# A Helical Minibinder Against a Plant Zinc Finger Protein

A tryptophan lies in a loop between two helices of the target, close to a phenylalanine and a tyrosine. This aromatic patch marks one end of the binding site, and a pair of histidines marks the other. The target is a CCHC-type zinc finger protein from asterids, or possibly one domain of it.

Target sequence: MASNGAGPTNSAAPVTTSVNHTEKPDKFNGLDFKRWQHKMLFYLTTLNLARFFTKEVPTLKEGEQNAESVSAVEAWNHSDFLCRNYVLNGLADALYNVFCEKKTAKELWESLDRKYKIEDAGAKKFLVGRFLDFKMLDSKHVISQVQELQLILHDIHAEGMTLSESFQVAAIIEKLPPAWKDFKYYLKHKQNR

Starting binder: MSEEKMILWQKMVRLTIRIFYLEFKKSKAEDAGDDDEVDEIDKKIKEAKRARKYYRKMFNAAN

Predicted structure:
Amino acid sequence: MASNGAGPTNSAAPVTTSVNHTEKPDKFNGLDFKRWQHKMLFYLTTLNLARFFTKEVPTLKEGEQNAESVSAVEAWNHSDFLCRNYVLNGLADALYNVFCEKKTAKELWESLDRKYKIEDAGAKKFLVGRFLDFKMLDSKHVISQVQELQLILHDIHAEGMTLSESFQVAAIIEKLPPAWKDFKYYLKHKQNR
Amino acid sequence: MSEEKMILWQKMVRLTIRIFYLEFKKSKAEDAGDDDEVDEIDKKIKEAKRARKYYRKMFNAAN
């Protein structure tokens, strides 16, 4: 039995000496948001706090004054405060300062999601744009420009857009500068002879 | 894919393009009847293919 987030503290599992799946995620620094977000969601789920990302505070009915209803709102606010603070303390200091004014766990979570899911998609769009806009010049050494293009292709690959070897060969040949037009023509027609 | 494997892969890509280019130059030399140039280009093609095979072995062995 190794339920570290909810159960007894008996740690008699020798095979997993340093791994603790209930550990707090490393602080988010602006990179790799989806990975951090999944780890934080898992962590808070084990603490039974993740529900505060999607649910709103109970509303007292007009004229409602009984102690149970008021106490339920106060208990909600306390748990929401804890959830929000776990998320805030999971942010690097610069990001903490930006997001600490969000008043609820739901507002905080949605704001992070809007800002960093858009930026993650934007990074992919930016890299594809860099590839499409890249142009080689006859006035520069061709091998240097091929290496520059390969850096862009490497960045695209690192963002999870896997490119085959044959695609990279074709892409580089297509980008060769105008002085190479006879070579490009040759390649288009050599397979028929 | 590790950084080492990516570097090796990029080298193989460049060698493949070089081999295509050398084959293009060989075709032109054959059309011109320049047997000495054809032989010289063949040596360069063999060298490039050997280098690519070496890098492929390194790529397959890398973690």

The 63-residue binder lays its first helix along the site; residues numbered above 63 belong to the target. All structures and binding outcomes here come from computation, and none has been observed experimentally. Each round changes the template, the best design so far, and changes are carried forward only when a variant replaces it.

## The aromatic patch and the histidine edge

Round 1 tests Y21L+R56Q. The binder's Tyr21 rests against the target's Trp180 and Phe183, while Arg56, on the second helix, forms a salt bridge with Glu165. The modelled interface deteriorates sharply. Leu21 still reaches both rings, but Gln56 makes no lasting contact. Losing the charge pair may matter, as may the smaller side chain at 21.

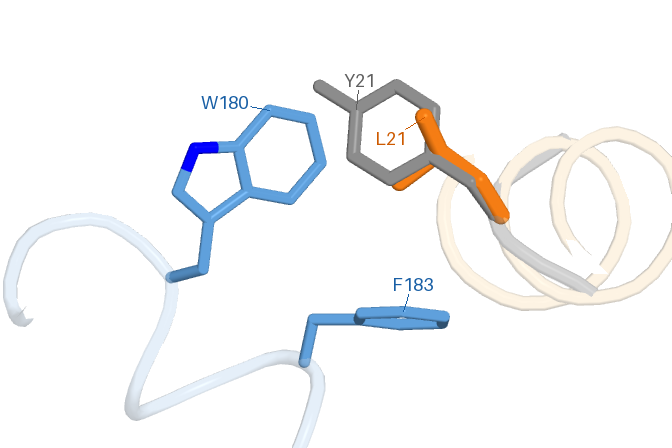
Y21L beside Trp180 and Phe183, with the old side chain in gray, the new one in orange and target residues in blue. Here and below, any dashes link polar atoms that lie close in one sampled model; the discussion ignores those that don't recur across predictions.

In round 2, E3H+M6I replaces Glu3, which has no steady partner, and Met6, which lies against His154 and His157. Predicted binding is essentially unchanged. His3 finds no partner either, Ile6 keeps only His154, and the binder's Trp9 leaves His157. This edge seems to tolerate looser packing.

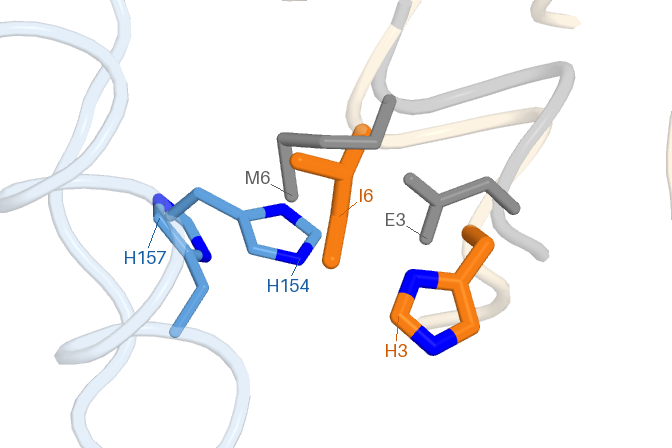
M6I and E3H with the target's His154 and His157.

Round 3 makes R14L+F24K. Arg14 lies along Val146, Gln147 and Gln150, hydrogen-bonding to the last, and Phe24 sits against Asp182, Phe183 and Tyr186. The pair is predicted to impair binding severely, and the binder has no reliable placement. Leucine cannot supply arginine's hydrogen bond, and lysine brings charge to an aromatic surface; either could be responsible.

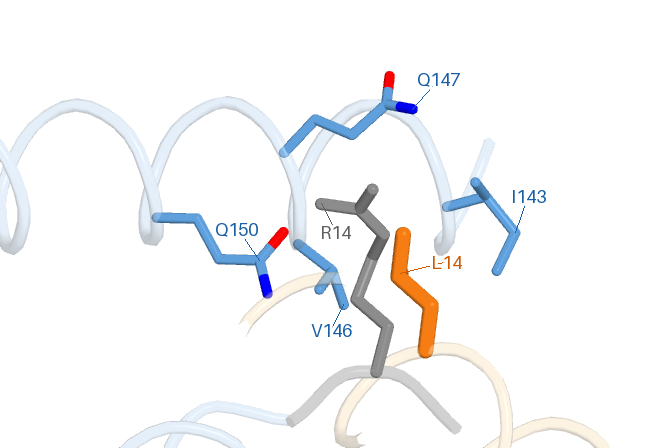
R14L near the target's Ile143, Val146, Gln147 and Gln150.

Y21F+F24L, in round 4, alters the residue beside Trp180 and the one beside Tyr186, both of which touch Phe183. The modelled interface deteriorates greatly, leaving the pose uncertain. Since Phe21 lacks only a hydroxyl, the lost ring at 24 is the likelier cause.

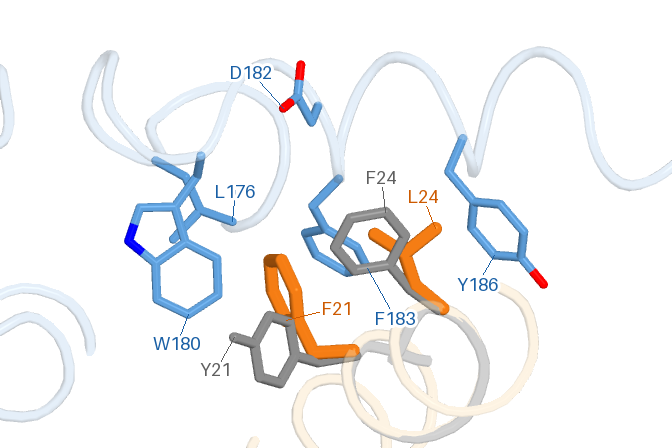
Y21F and F24L laid onto the template's pose, near Trp180, Phe183 and Tyr186.

Round 5 tries M6A+S27A, shortening Met6 at the histidines and removing the hydroxyl of Ser27, which touches Tyr186. This is predicted to improve binding, and the variant becomes the template. Ala27 stays against Tyr186, Ala6 only grazes His154, and Trp9 trades His157 for packing and a hydrogen bond with Gln168. That new bond may help, as may alanine's preference for helices.

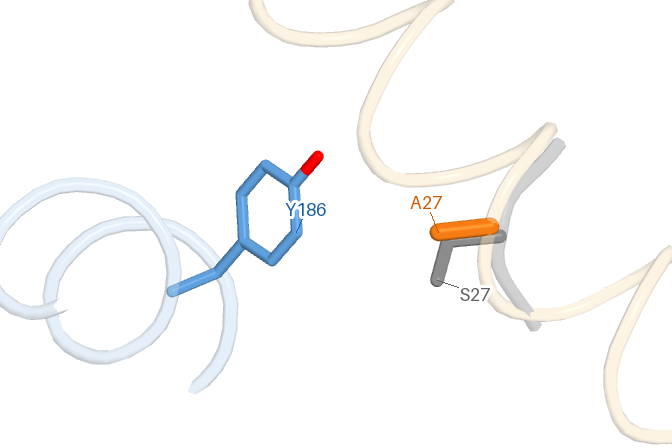
S27A beside the target's Tyr186.

## The middle of the binding helix

Round 6 combines V13W+R14Q+F24K. Val13 nestles against the target's Gln168 and Val169, Arg14 bonds to Gln150, and Phe24 covers the aromatic patch. Predicted binding is heavily impaired, with no dependable pose. Tryptophan may be too large for valine's place, though two other contacts change with it.

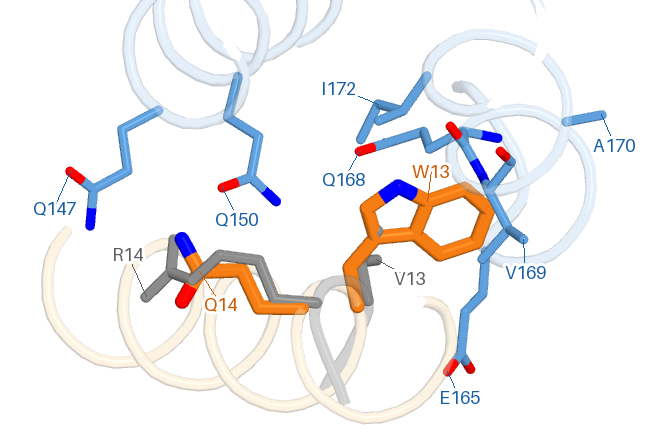
V13W and R14Q laid onto the template's pose, near Gln150, Gln168 and Val169.

In round 7, M1L+V13Y changes Met1, which in this template touches His157, and Val13 beside Val169. The modelled interface deteriorates drastically and the binder loses its defined position. Leucine is a mild replacement at a chain end, so crowding by tyrosine is the more plausible explanation.

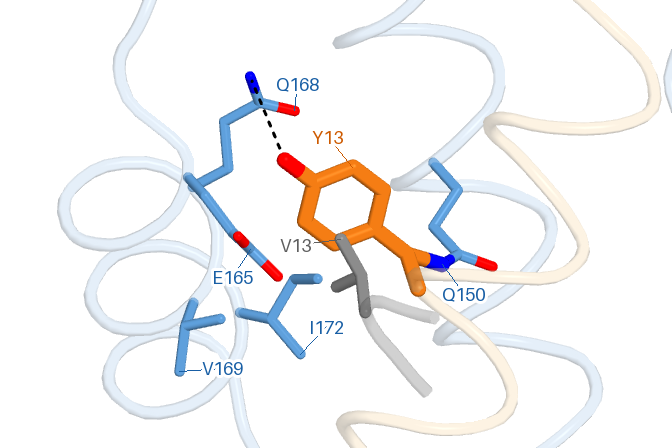
V13Y among the target's Gln150, Glu165, Gln168, Val169 and Ile172.

Round 8 brings V13W+F20I+R56N. Besides Val13 at Val169 and Arg56 at Glu165, it replaces Phe20, whose ring lies among Val169, Phe183 and Leu187. A large impairment of binding is predicted, and no clear pose emerges. Added bulk at 13, a lost ring at 20 and a lost charge at 56 could each contribute.

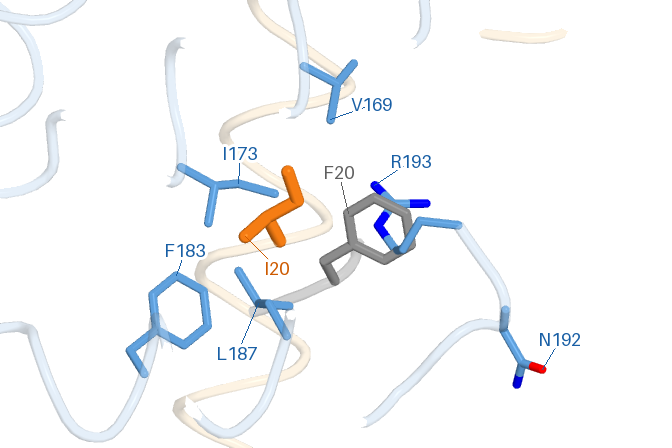
F20I near the target's Val169, Ile173, Phe183 and Leu187.

Q10S+F20Y+F24V follows in round 9. Gln10 packs against Gln150, with a backbone hydrogen bond between them, and the two phenylalanines flank Phe183. The modelled interface deteriorates badly, without a trustworthy placement. Tyr20 would bring a hydroxyl into nonpolar surroundings, while serine and valine offer less surface than the residues they replace.

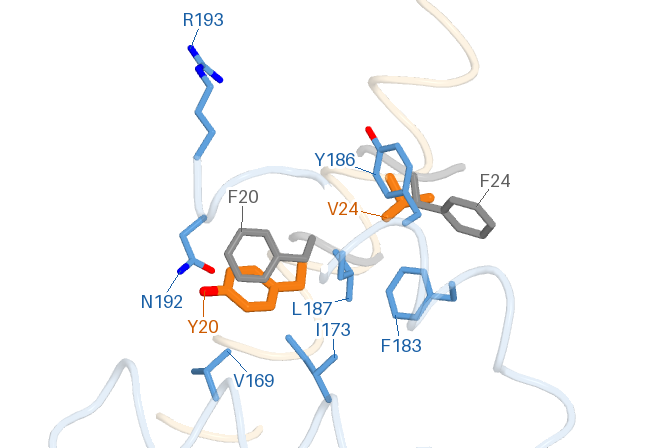
F20Y and F24V near the target's Val169, Phe183, Tyr186 and Leu187.

## The hydrophobic face and its polar rim

Round 10 pairs M1R+F24L, at the binder's contacts with His157 and with Asp182, Phe183 and Tyr186. It is predicted to impair binding greatly, and the pose is unresolved. Leu24 also appeared in round 4 with a different companion, which suggests that hydrophobicity alone cannot substitute for the flat ring.

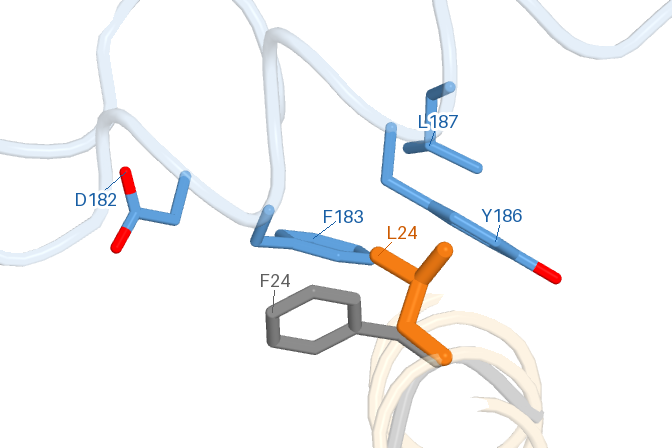
F24L laid onto the template's pose, beside Asp182, Phe183, Tyr186 and Leu187.

Round 11 introduces R14W+E23D+F24I. Arg14 bonds to Gln150, Glu23 only brushes Tyr186 in this template, and Phe24 lies on the aromatic patch. The modelled interface deteriorates steeply and no convincing pose remains. Every change to Arg14 has come with one to Phe24, so the arginine's own importance is unclear.

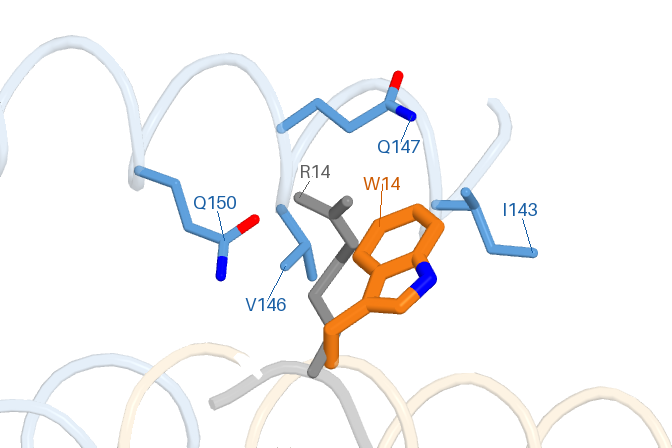
R14W near the target's Ile143, Val146, Gln147 and Gln150.

In round 12, V13N+T16M+F20V replaces Val13, Thr16 and Phe20, which together surround the target's Val169. Binding is predicted to be much impaired, with the binder's position in doubt. Polar asparagine and a shortened side chain at 20 probably make a poor nonpolar cover for that valine.

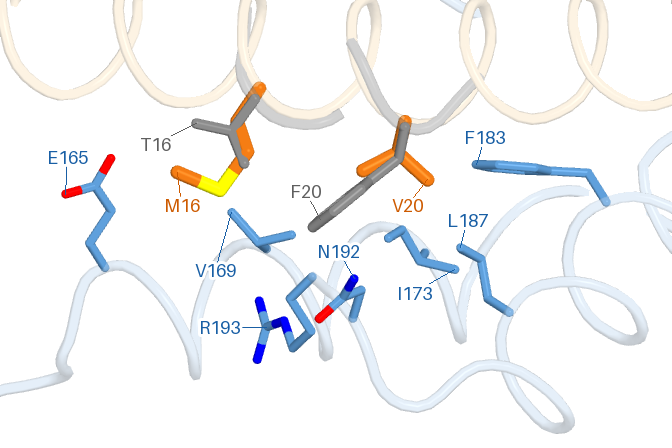
F20V and T16M laid onto the template's pose, near Val169, Ile173, Phe183 and Leu187.

Round 13 tests W9S+I17W+Y21M. Trp9 contacts Glu165 and Gln168, Ile17 fits against Val169, Ile172 and Ile173, and Tyr21 meets Trp180 and Phe183. The modelled interface deteriorates severely, and the complex has no settled arrangement. Tryptophan may overfill the space at 17, although the three changes cannot be separated.

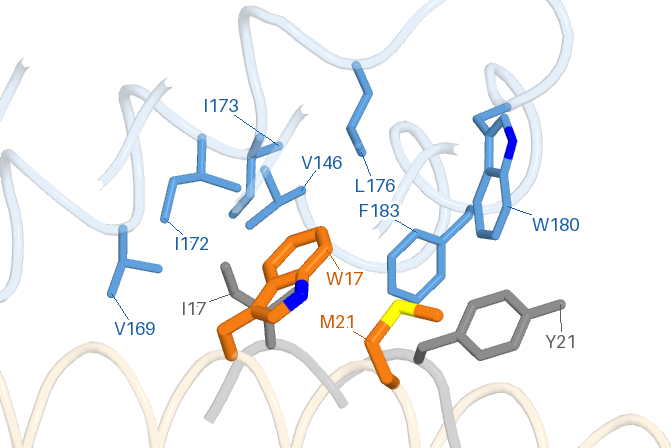
I17W and Y21M near the target's Val169, Ile172, Ile173, Trp180 and Phe183.

M1H+R56Y, in round 14, replaces Met1 at His157 and the arginine paired with Glu165. It is predicted to impair binding, though less than the preceding round. Neither new residue holds a target contact, and Glu165 instead gains a hydrogen bond from the binder's Thr16. As in round 1, the result is consistent with a useful salt bridge.

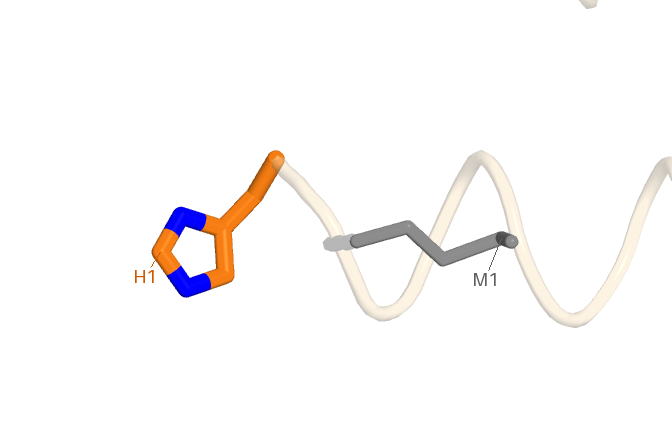
M1H, with the old binder laid onto the new pose and no target residue close enough to draw.

Round 15 makes Y21F+F24E, at the rings facing Trp180, Phe183 and Tyr186. The modelled interface suffers a major deterioration, with no credible pose. Glu24 would lose the aromatic packing and could also repel the target's Asp182.

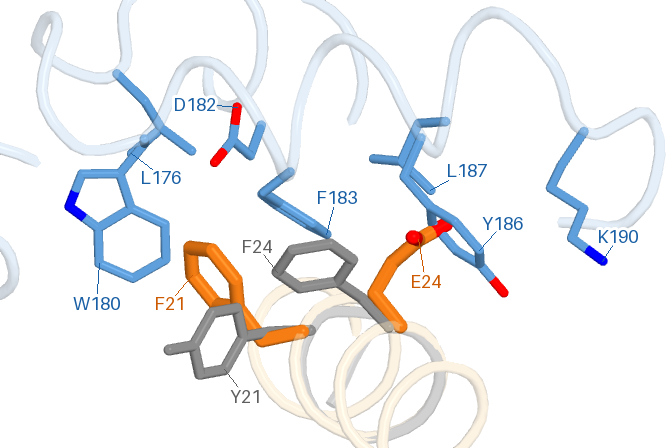
F24E and Y21F laid onto the template's pose, near Trp180, Asp182, Phe183 and Tyr186.

In round 16, F20N+Y21D+F24I replaces all the binder rings around Phe183. This is predicted to impair binding profoundly, and the binder cannot be placed with confidence. Asparagine and aspartate are costly to strip of water, which probably makes them poor partners for this nonpolar surface.

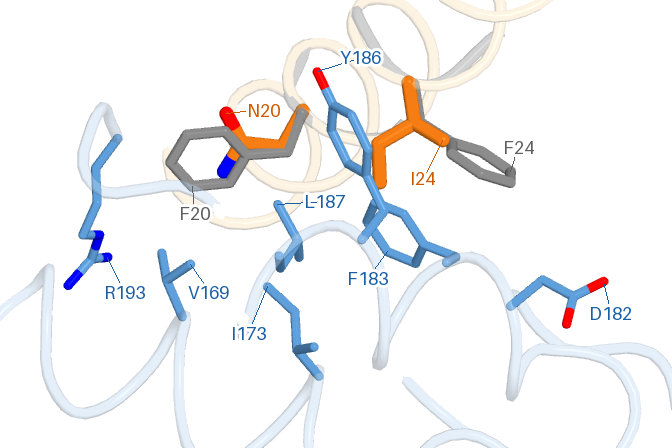
F20N and F24I laid onto the template's pose, near Val169, Phe183, Tyr186 and Leu187.

## From the histidines to the tryptophan

Round 17 tries A6Y+I17V. Ala6 scarcely reaches His154, and Ile17 contacts Val169, Ile172 and Ile173. The modelled interface improves, making this the new template. Tyr6 lies against both histidines, and Val17 keeps isoleucine's partners. The binder's Glu3 gains a hydrogen bond to His154 and Gln10 one to the backbone of Gln150, while Trp9 leaves Gln168 and Arg14 leaves Gln147. Better coverage of the histidines may explain the gain, but neither change is tested alone.

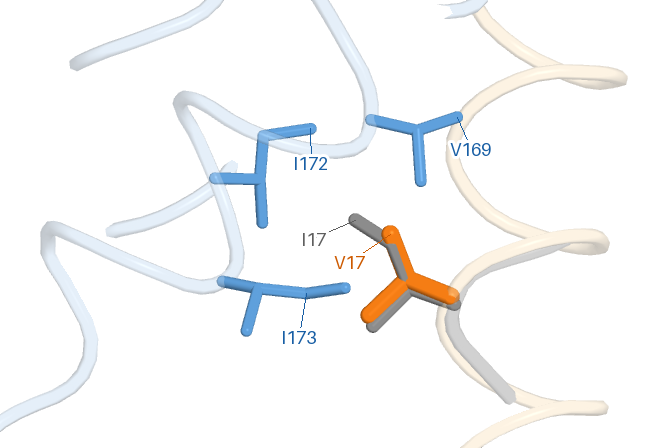
I17V beside the target's Val169, Ile172 and Ile173.

Round 18 combines W9Q+M12L+Y21M. Trp9 now lies on Thr162, Ser164 and Glu165, hydrogen-bonding to the glutamate; Met12 grazes Glu165, and Tyr21 touches Trp180 and Phe183. The combination is predicted to improve binding and is kept. Gln9 packs against Glu165 and bonds to Gln168, Leu12 remains marginal, and Met21 adds Leu176 to tyrosine's partners. Tyr6 gains a hydrogen bond to the backbone of Leu153 and Val13 reaches Glu165, while Val17 loses Ile173 and Ala27 loses Tyr186.

Glutamine plausibly suits the polar rim, and flexible methionine may fit the patch in a way that leucine did not in round 1. Met21 was also present in round 13, so that loss more likely came from its companions.

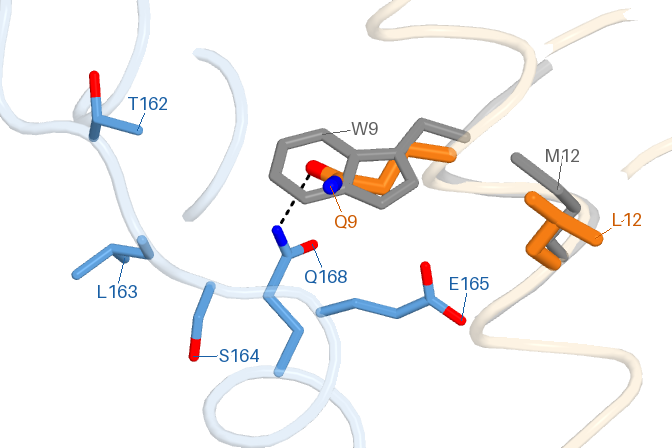
W9Q and M12L near the target's Thr162, Ser164, Glu165 and Gln168.

## The whole interface

The round 18 design is the best overall. It carries M6Y+W9Q+M12L+I17V+Y21M+S27A relative to the start and is predicted to bind far better. Its pose is confidently modelled and includes the starting design's salt bridge between the binder's Glu23 and the target's Lys190.

Final binder: MSEEKYILQQKLVRLTVRIFMLEFKKAKAEDAGDDDEVDEIDKKIKEAKRARKYYRKMFNAAN

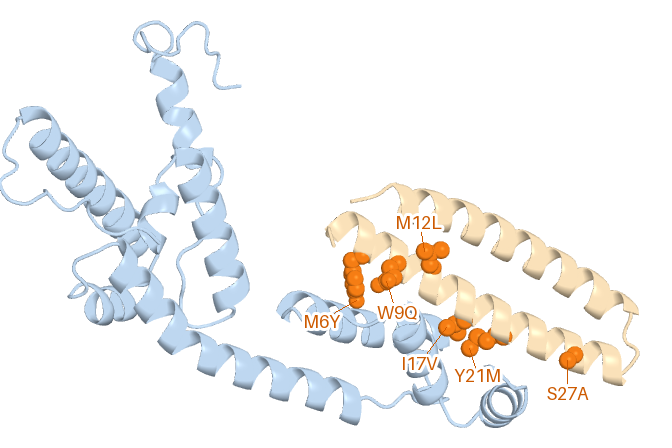
The final complex, with the target in pale blue, the binder in pale orange and side chains that differ from the start as orange spheres.

## What the target wants

Because changes always came in groups, preferences at single positions are inferences. The predictions favor phenylalanine at binder positions 20 and 24, on either side of the target's Phe183, and compact, branched, nonpolar residues at 13 and 17, against Val169. Methionine at 21 suits the surface formed by Leu176, Trp180 and Phe183.

Around this core, they favor polar partners: Gln10 and Arg14 for Gln150, glutamine at 9 for Gln168, and Arg56 for Glu165. The histidine edge is more permissive, with tyrosine at 6 covering it in the best design, and alanine serves at 27.

The predictions argue against large rings at 13 or 17, polar or charged residues in the core, removal of the positive charge at 56, and replacement of either phenylalanine, even by another hydrophobic residue.